# Side-chain replacements in a nanobody against a VPS28 C-terminal domain-containing protein

The target is a VPS28 C-terminal domain-containing protein from Enterobacterales.

Target sequence: MTGWHLKLWRKSMLWKRERAATELGVSLRTYKSYENAKEVKRAVGLATVTLSLISMMPTLKTEQVSRERLVQLLGEMTESVNTEG

Starting nanobody, numbered sequentially: EVQLVESGGGLVQPGGSLTLSCAASGFSIDFYSMAWYRQAPGKKRELVAGILSSGGTKYMDSVKGRFTISRDNAKNSVYLQMNSLRAEDTAVYYCATILLRKPGGGGYAPTELWGQGTLVTVSS

Predicted starting complex, target first:
Amino acid sequence: MTGWHLKLWRKSMLWKRERAATELGVSLRTYKSYENAKEVKRAVGLATVTLSLISMMPTLKTEQVSRERLVQLLGEMTESVNTEG
Amino acid sequence: EVQLVESGGGLVQPGGSLTLSCAASGFSIDFYSMAWYRQAPGKKRELVAGILSSGGTKYMDSVKGRFTISRDNAKNSVYLQMNSLRAEDTAVYYCATILLRKPGGGGYAPTELWGQGTLVTVSS
């Protein structure tokens, strides 16, 4: 995961950097350094997957979602983490 | 092929209303956030409104209470209801999202997807 990918992830959450820093438990200065880095550490990447899942849970609880669609979604999200693709 | 197509722009008097539509094709919007941006001549493109997959919304301060974003997943579409239009709302309006992979590509590659835009002109 690159810092640019982290920036796009934050935009997909409709968050300003201040909110993203709070959700990751870091200072705003530290969060800005993550977005400017060539690579972010694996722990940050894993946190984005978890935060995205939390944001989707209301939709998953109320919508009729097929097993096939859910597996596709989770597959796409977990591809964001490291070299496992 | 994946795309977003905006429609509903036009000429309207101050105080008037318009509804913009954004139709998605080539992918399902069900689990994506969707957003409307606008760009006035000589100005930077700015976020107007956004809507999460869960239905949660966000608005820029100057449009709050006047504009309403909504989504219809069954029609694979997003809407922007614009009321009480003002001259400063004149801009090209764009629908946008962030895909997790490039269209037709494999693997993780977050990519911004933009529509072509629809012009809204607010003039007496």

All structures and outcomes here are computed predictions, not laboratory measurements.

## Mutant 1

The binder's CDR2 receives two replacements, Gly50 to Thr and Ser54 to Gly. Gly50 grazes target Leu14, while Ser54 rests on target Pro58 and hydrogen-bonds through its backbone to Thr59. Predicted affinity falls sharply, and the starting design remains the running best. No reliable binding pose emerges, so contacts cannot show which replacement is responsible.

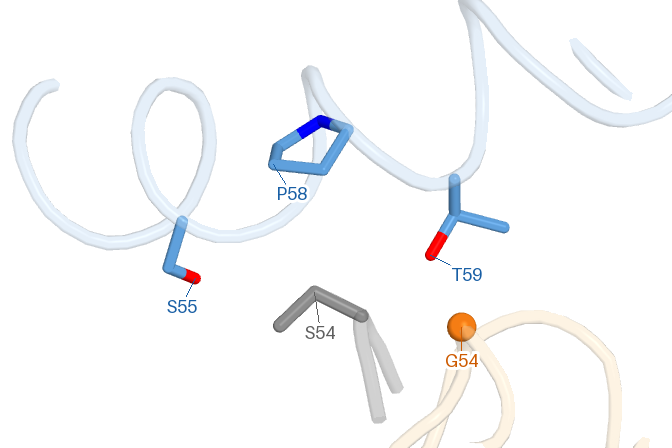
Ser54 to Gly near target Ser55, Pro58 and Thr59, with the old side chain gray, the new residue orange and the target's residues blue. Dashes in these pictures mark polar contacts in a single prediction; the discussion ignores those that don't recur across predictions.

## Mutant 2

In CDR1, Ser28 to Gln accompanies Ser33 to His. Ser28 brushes target Arg69, and Ser33 hydrogen-bonds to the backbone of target Ser12. The pair is predicted to be neutral and is not kept. Gln28 lies against Arg69, while His33 contacts target Ser12, Met13 and Leu14 and hydrogen-bonds to Ser55. Losing the Ser12 bond and binder Leu52's contact with Met13 may offset these gains.

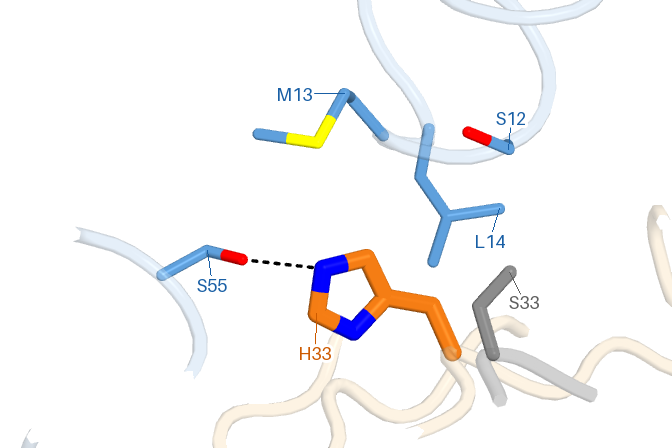
Ser33 to His among target Ser12, Met13, Leu14 and Ser55.

## Mutant 3

Leu52 to Met in CDR2 is combined with Ile98 to Met in CDR3. Leu52 covers target Met13 and Leu14, and Ile98 meets target Leu8 and Ser12. The modelled interface deteriorates greatly, and both are discarded. The binder cannot be placed reliably; flexible methionine may fit one or both sites less well than a branched side chain.

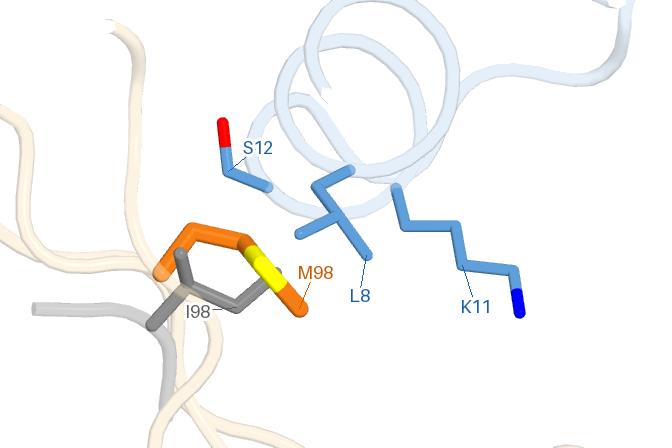
Ile98 to Met beside target Leu8, Lys11 and Ser12.

## Mutant 4

Ser33 to Thr adds a methyl group to the residue that bonds to target Ser12's backbone. Predicted affinity rises, making this the running best. Thr33 keeps the hydrogen bond and also packs against target Ser12 and Leu14, which probably explains the gain. Elsewhere, binder Tyr108 and Pro110 gain contacts, while Ser54, Leu100 and Arg101 lose some.

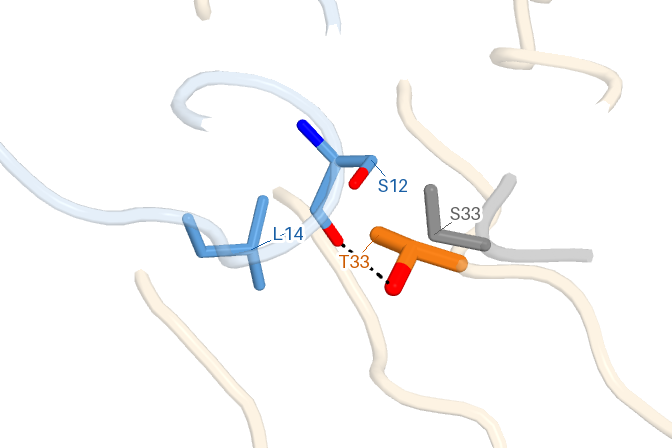
Ser33 to Thr with target Ser12 and Leu14.

## Mutant 5

This mutant pairs Thr33 to Phe with Leu100 to Val in CDR3. Thr33 engages target Ser12 and Leu14, and Leu100 touches target Met77. The pair is expected to reduce affinity greatly and is dropped. There is no dependable pose to inspect, but the ring cannot replace the hydroxyl's hydrogen bond, and valine may fall short of Met77.

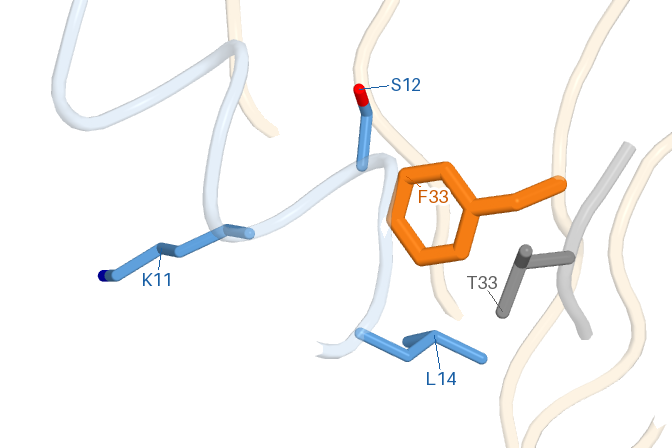
Thr33 to Phe near target Lys11, Ser12 and Leu14.

## Mutant 6

CDR3 takes Gly107 to Lys and Tyr108 to Asn. Gly107 skims target Glu76, Glu79 and Ser80; Tyr108 contacts target Val49, Met77 and Ser80, with backbone hydrogen bonds to Glu76 and Ser80. The modelled interface improves, and both replacements join the running best. Asn108 rests on Glu79, Lys107 has no steady partner, and binder Pro110 leaves target Trp9. These contacts do not explain the gain, although added positive charge may suit this acidic stretch.

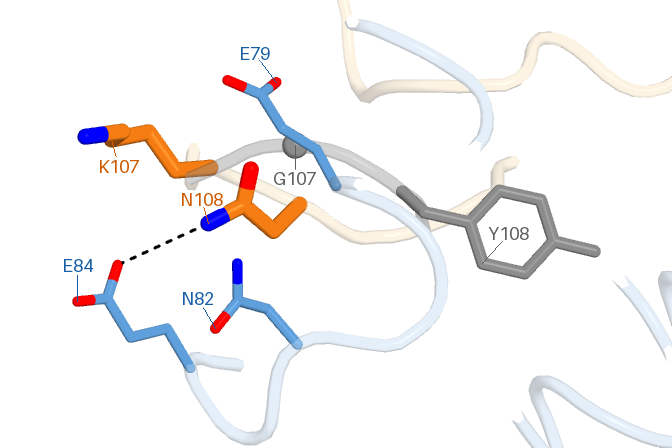
Tyr108 to Asn and Gly107 to Lys near target Glu79, Asn82 and Glu84, with the old binder overlaid on the new pose.

## Mutant 7

Next come Arg101 to Pro and Asn108 to Phe, both in CDR3. In the running best, Arg101 forms a salt bridge with target Glu79, which Asn108 also touches. The combination is predicted to be strongly deleterious and is discarded. The pose shifts: Pro101 hardly reaches target Glu76, Phe108 makes no lasting contact, and binder Leu100 leaves target Met77. The lost charge or proline's backbone constraint may contribute.

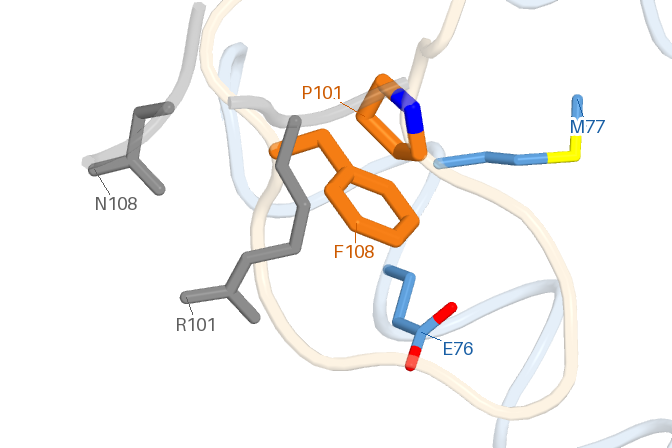
Asn108 to Phe and Arg101 to Pro near target Glu76 and Met77, with the old binder overlaid on the new pose.

## Mutant 8

Asp30 to Asn and Thr33 to Val alter CDR1. Asp30 forms a salt bridge with target Arg69, and Thr33 hydrogen-bonds to target Ser12. Predicted affinity falls, so neither is kept. Binder Asn30 and Asn73 now bond to target Glu63, and Val33 retains threonine's packing without its hydrogen bond. Either lost polar interaction could matter, as could binder Leu52's separation from target Met13.

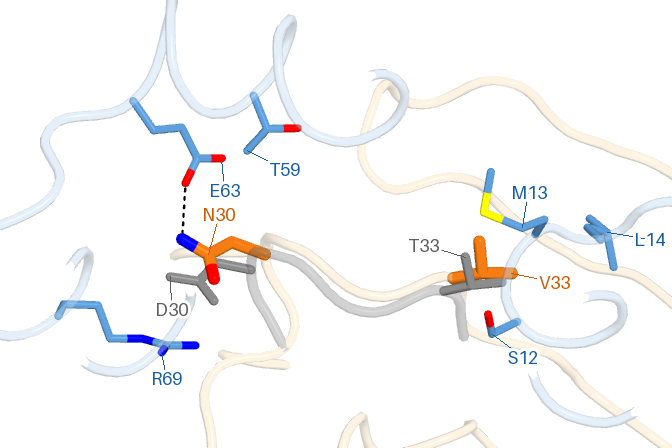
Thr33 to Val and Asp30 to Asn with target Ser12, Leu14, Glu63 and Arg69.

## Mutant 9

Thr33 to Ile is tested alone, at the site facing target Ser12 and Leu14. The modelled interface deteriorates severely, and threonine stays. No trustworthy pose results. Isoleucine probably adds bulk without a compensating hydrogen bond; size alone seems insufficient as an explanation, since histidine is tolerated in mutant 2.

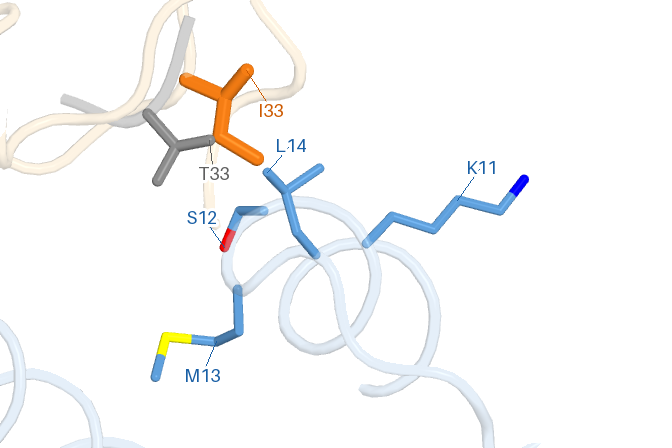
Thr33 to Ile beside target Lys11, Ser12, Met13 and Leu14.

## Mutant 10

Lys102 to Arg changes a CDR3 residue with no persistent target contact. Predicted affinity is essentially unchanged, and lysine is retained. Arg102 also finds no partner, although binder Leu100 loses contact with target Met77. Preserving the charge at an unengaged position presumably matters little.

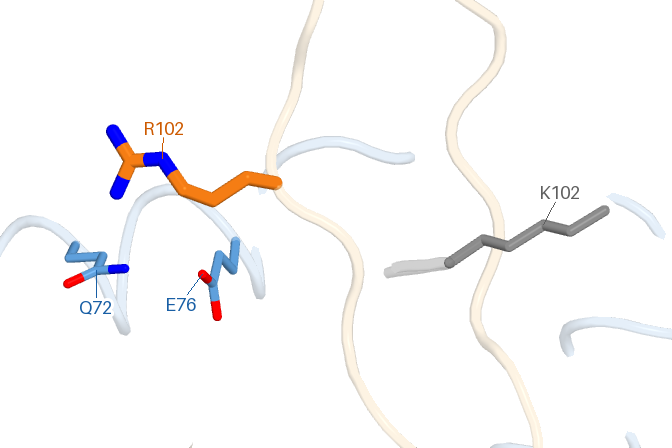
Lys102 to Arg with target Gln72 and Glu76, the old binder overlaid on the new pose.

## Mutant 11

In CDR3, Pro103 to Arg accompanies Asn108 to Tyr. Pro103 has no stable partner, while Asn108 touches target Glu79. The pair is expected to enhance affinity and enters the running best. The restored Tyr108 lies against target Glu76 and Glu79, bonding to the latter through its own backbone, and binder Lys107 now bonds to target Asn82's backbone. Arg103 makes no steady contact, but its charge may help at a distance. Neither replacement can take sole credit.

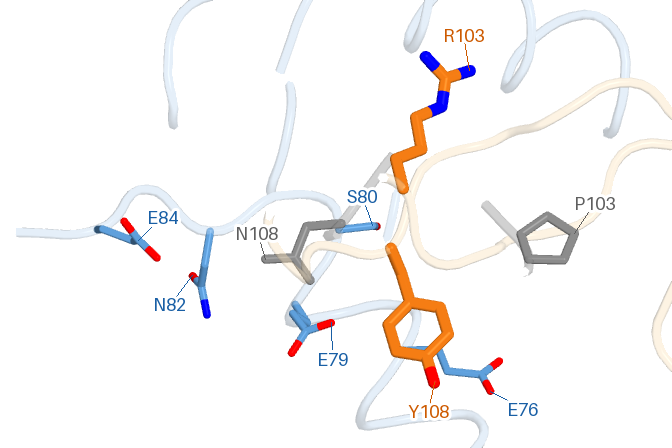
Asn108 to Tyr and Pro103 to Arg near target Glu76, Glu79 and Asn82.

## Mutant 12

Leu100 to Ser and Tyr108 to Ser shrink two CDR3 side chains. Leu100 sits on target Glu76 and Met77, and Tyr108 on Glu76 and Glu79. The mutant is predicted to be deleterious and is set aside. Ser100 only grazes Glu76, Ser108 keeps just the Glu79 packing, and binder Lys58 loses its bond to target Leu14. Less buried surface is a likely cause.

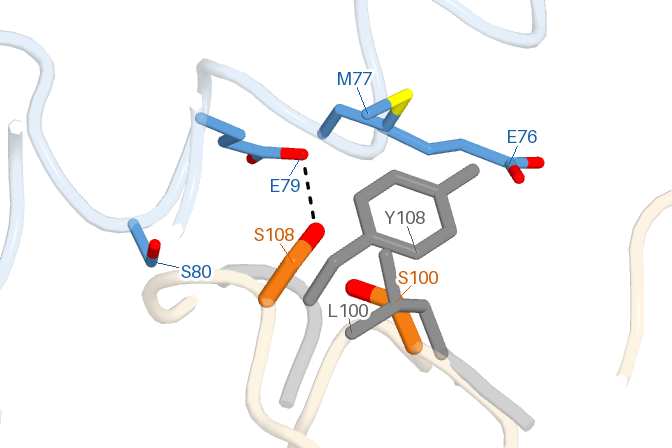
Tyr108 to Ser and Leu100 to Ser with target Glu76, Met77, Glu79 and Ser80.

## Mutant 13

Thr33 to Ala is paired with Tyr108 to Arg. Thr33 contacts target Ser12 and Leu14, and Tyr108 contacts target Glu76 and Glu79. Predicted affinity holds about level, and the running best stands. Ala33 touches only Leu14, while Arg108 stretches along target Glu76, Glu79 and Ser80 and forms a salt bridge with Glu79. That bridge may compensate for the missing Ser12 hydrogen bond, or small alanine may simply be tolerated.

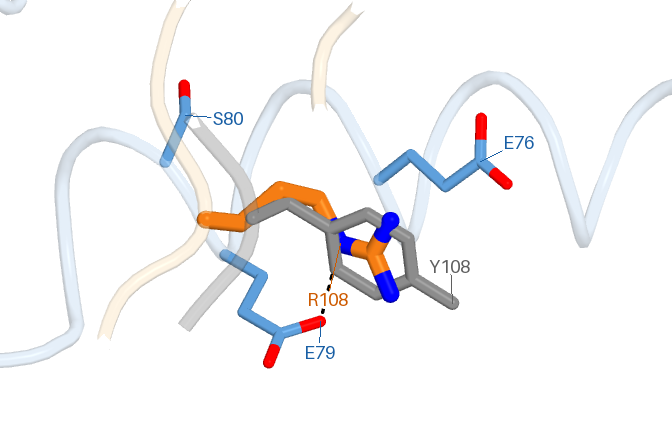
Tyr108 to Arg beside target Glu76, Glu79 and Ser80.

## Mutant 14

Tyr108 to Arg now comes with Ile51 to Arg in CDR2. Tyr108 rests on target Glu76 and Glu79, whereas Ile51 scarcely meets target Leu14. Predicted affinity falls steeply, and both are rejected. Arg51 forms a salt bridge with target Glu63, Arg108 merely packs against Glu79, and binder Ser53 and Ser54 lose their hold on target Thr59 and Pro58. Because Arg108 is tolerated in mutant 13, disturbance of CDR2 by Arg51 is the likelier cause.

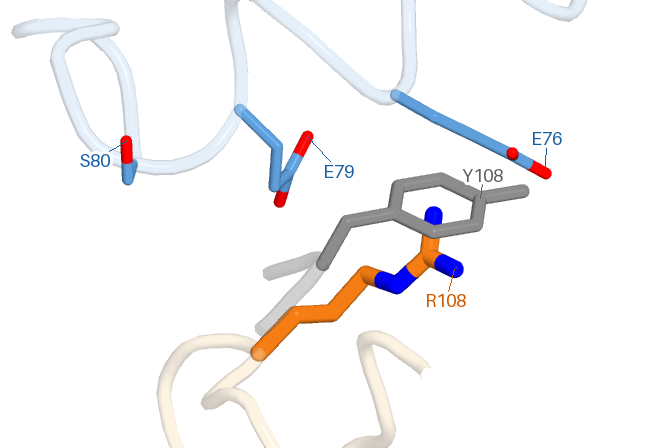
Tyr108 to Arg with target Glu76, Glu79 and Ser80.

## Mutant 15

Ile98 to Glu changes the CDR3 residue lying against Leu8, Lys11 and Ser12 of a target helix. The replacement is expected to reduce affinity greatly, so isoleucine stays. Glu98 contacts only Leu8. Lost packing and a charge beside leucine probably outweigh gains elsewhere, including a salt bridge from binder Glu112 to Lys11.

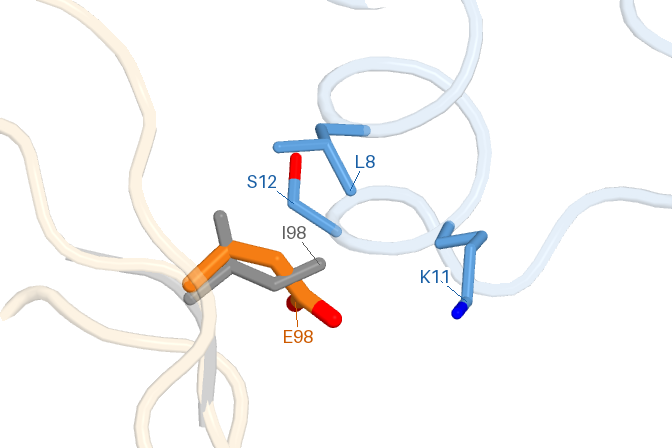
Ile98 to Glu near target Leu8, Lys11 and Ser12.

## Mutant 16

Gly50 to Met adds a side chain beside target Leu14, and Tyr108 to Gly removes the ring contacting target Glu76 and Glu79. The modelled interface deteriorates drastically, and neither is adopted. Without a credible pose the cause is uncertain, although this result and mutant 1 both fit a shortage of room at binder position 50.

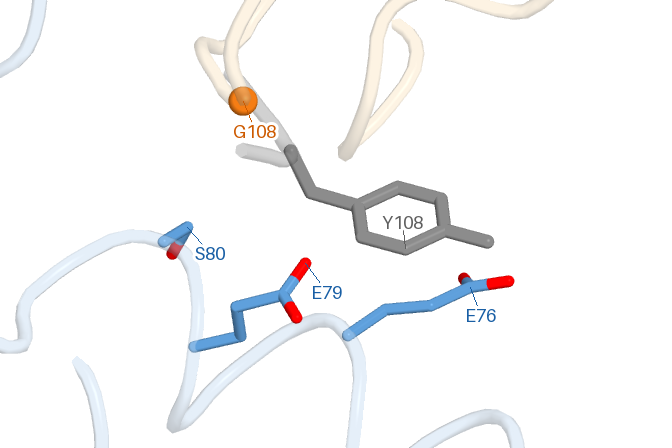
Tyr108 to Gly near target Glu76, Glu79 and Ser80, with the mutant overlaid on the earlier design's pose.

## Mutant 17

CDR1 receives Ser28 to Glu and Phe31 to Tyr. Ser28 brushes target Arg69, and Phe31 nestles among target Met56, Thr59, Leu60, Val65 and Leu73. The pair is predicted to be neutral and is not carried forward. Tyr31 keeps most of the packing, exchanging Met56 for Arg69. Glu28 takes over the Arg69 salt bridge from binder Asp30, which now sits near like-charged target Glu63. These exchanges probably cancel.

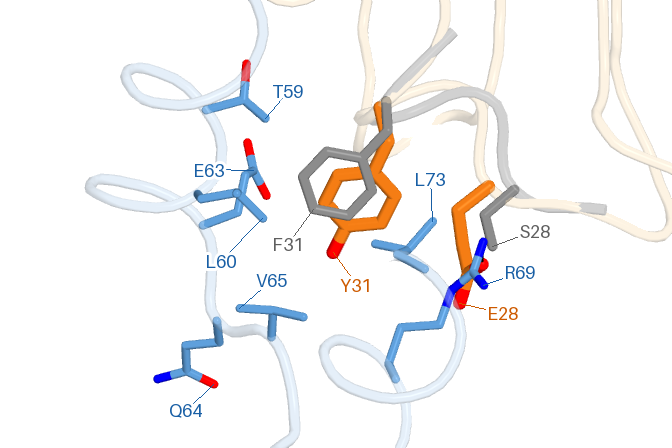
Phe31 to Tyr and Ser28 to Glu among target Thr59, Leu60, Glu63, Val65, Arg69 and Leu73.

## What the predictions favor

The overall best is mutant 11, with predicted affinity far above that of the starting design. It carries Ser33 to Thr, Pro103 to Arg and Gly107 to Lys.

Final sequence: EVQLVESGGGLVQPGGSLTLSCAASGFSIDFYTMAWYRQAPGKKRELVAGILSSGGTKYMDSVKGRFTISRDNAKNSVYLQMNSLRAEDTAVYYCATILLRKRGGGKYAPTELWGQGTLVTVSS

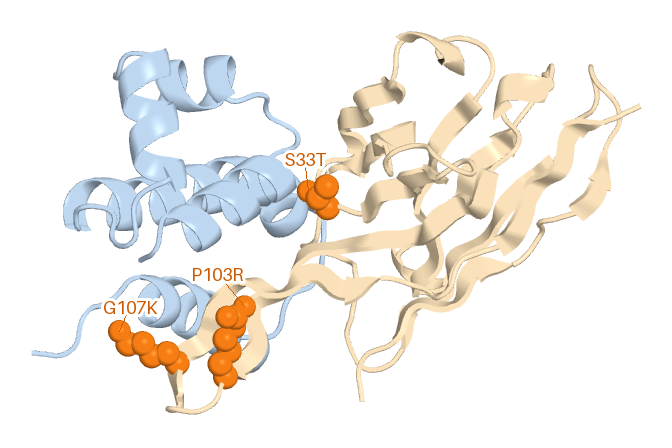
The final complex, with the target pale blue, the binder pale orange and side chains that differ from the start as orange spheres.

The predictions favor hydrophobic binder side chains at the main packing sites: Ile98 against target Leu8, an aromatic residue at 31 against target Leu60, Val65 and Leu73, and leucines at 52 and 100 against target Met13 and Met77, respectively. Of these, only Ile98 is tested alone. At binder position 33 they favor threonine, which combines compact packing with a hydrogen bond to the target's backbone.

Paired replacements more tentatively support keeping binder Asp30 opposite target Arg69, Ser53 and Ser54 against target Thr59 and Pro58, and positive charge in CDR3 near target Glu76 and Glu79. Binder position 108 accepts tyrosine, asparagine or arginine in suitable company.

The predictions argue most directly against glutamate at binder position 98 and isoleucine at 33. With less certainty, they also disfavor valine or phenylalanine at 33, enlarging Gly50, arginine at 51, shortening Leu100 and proline at 101.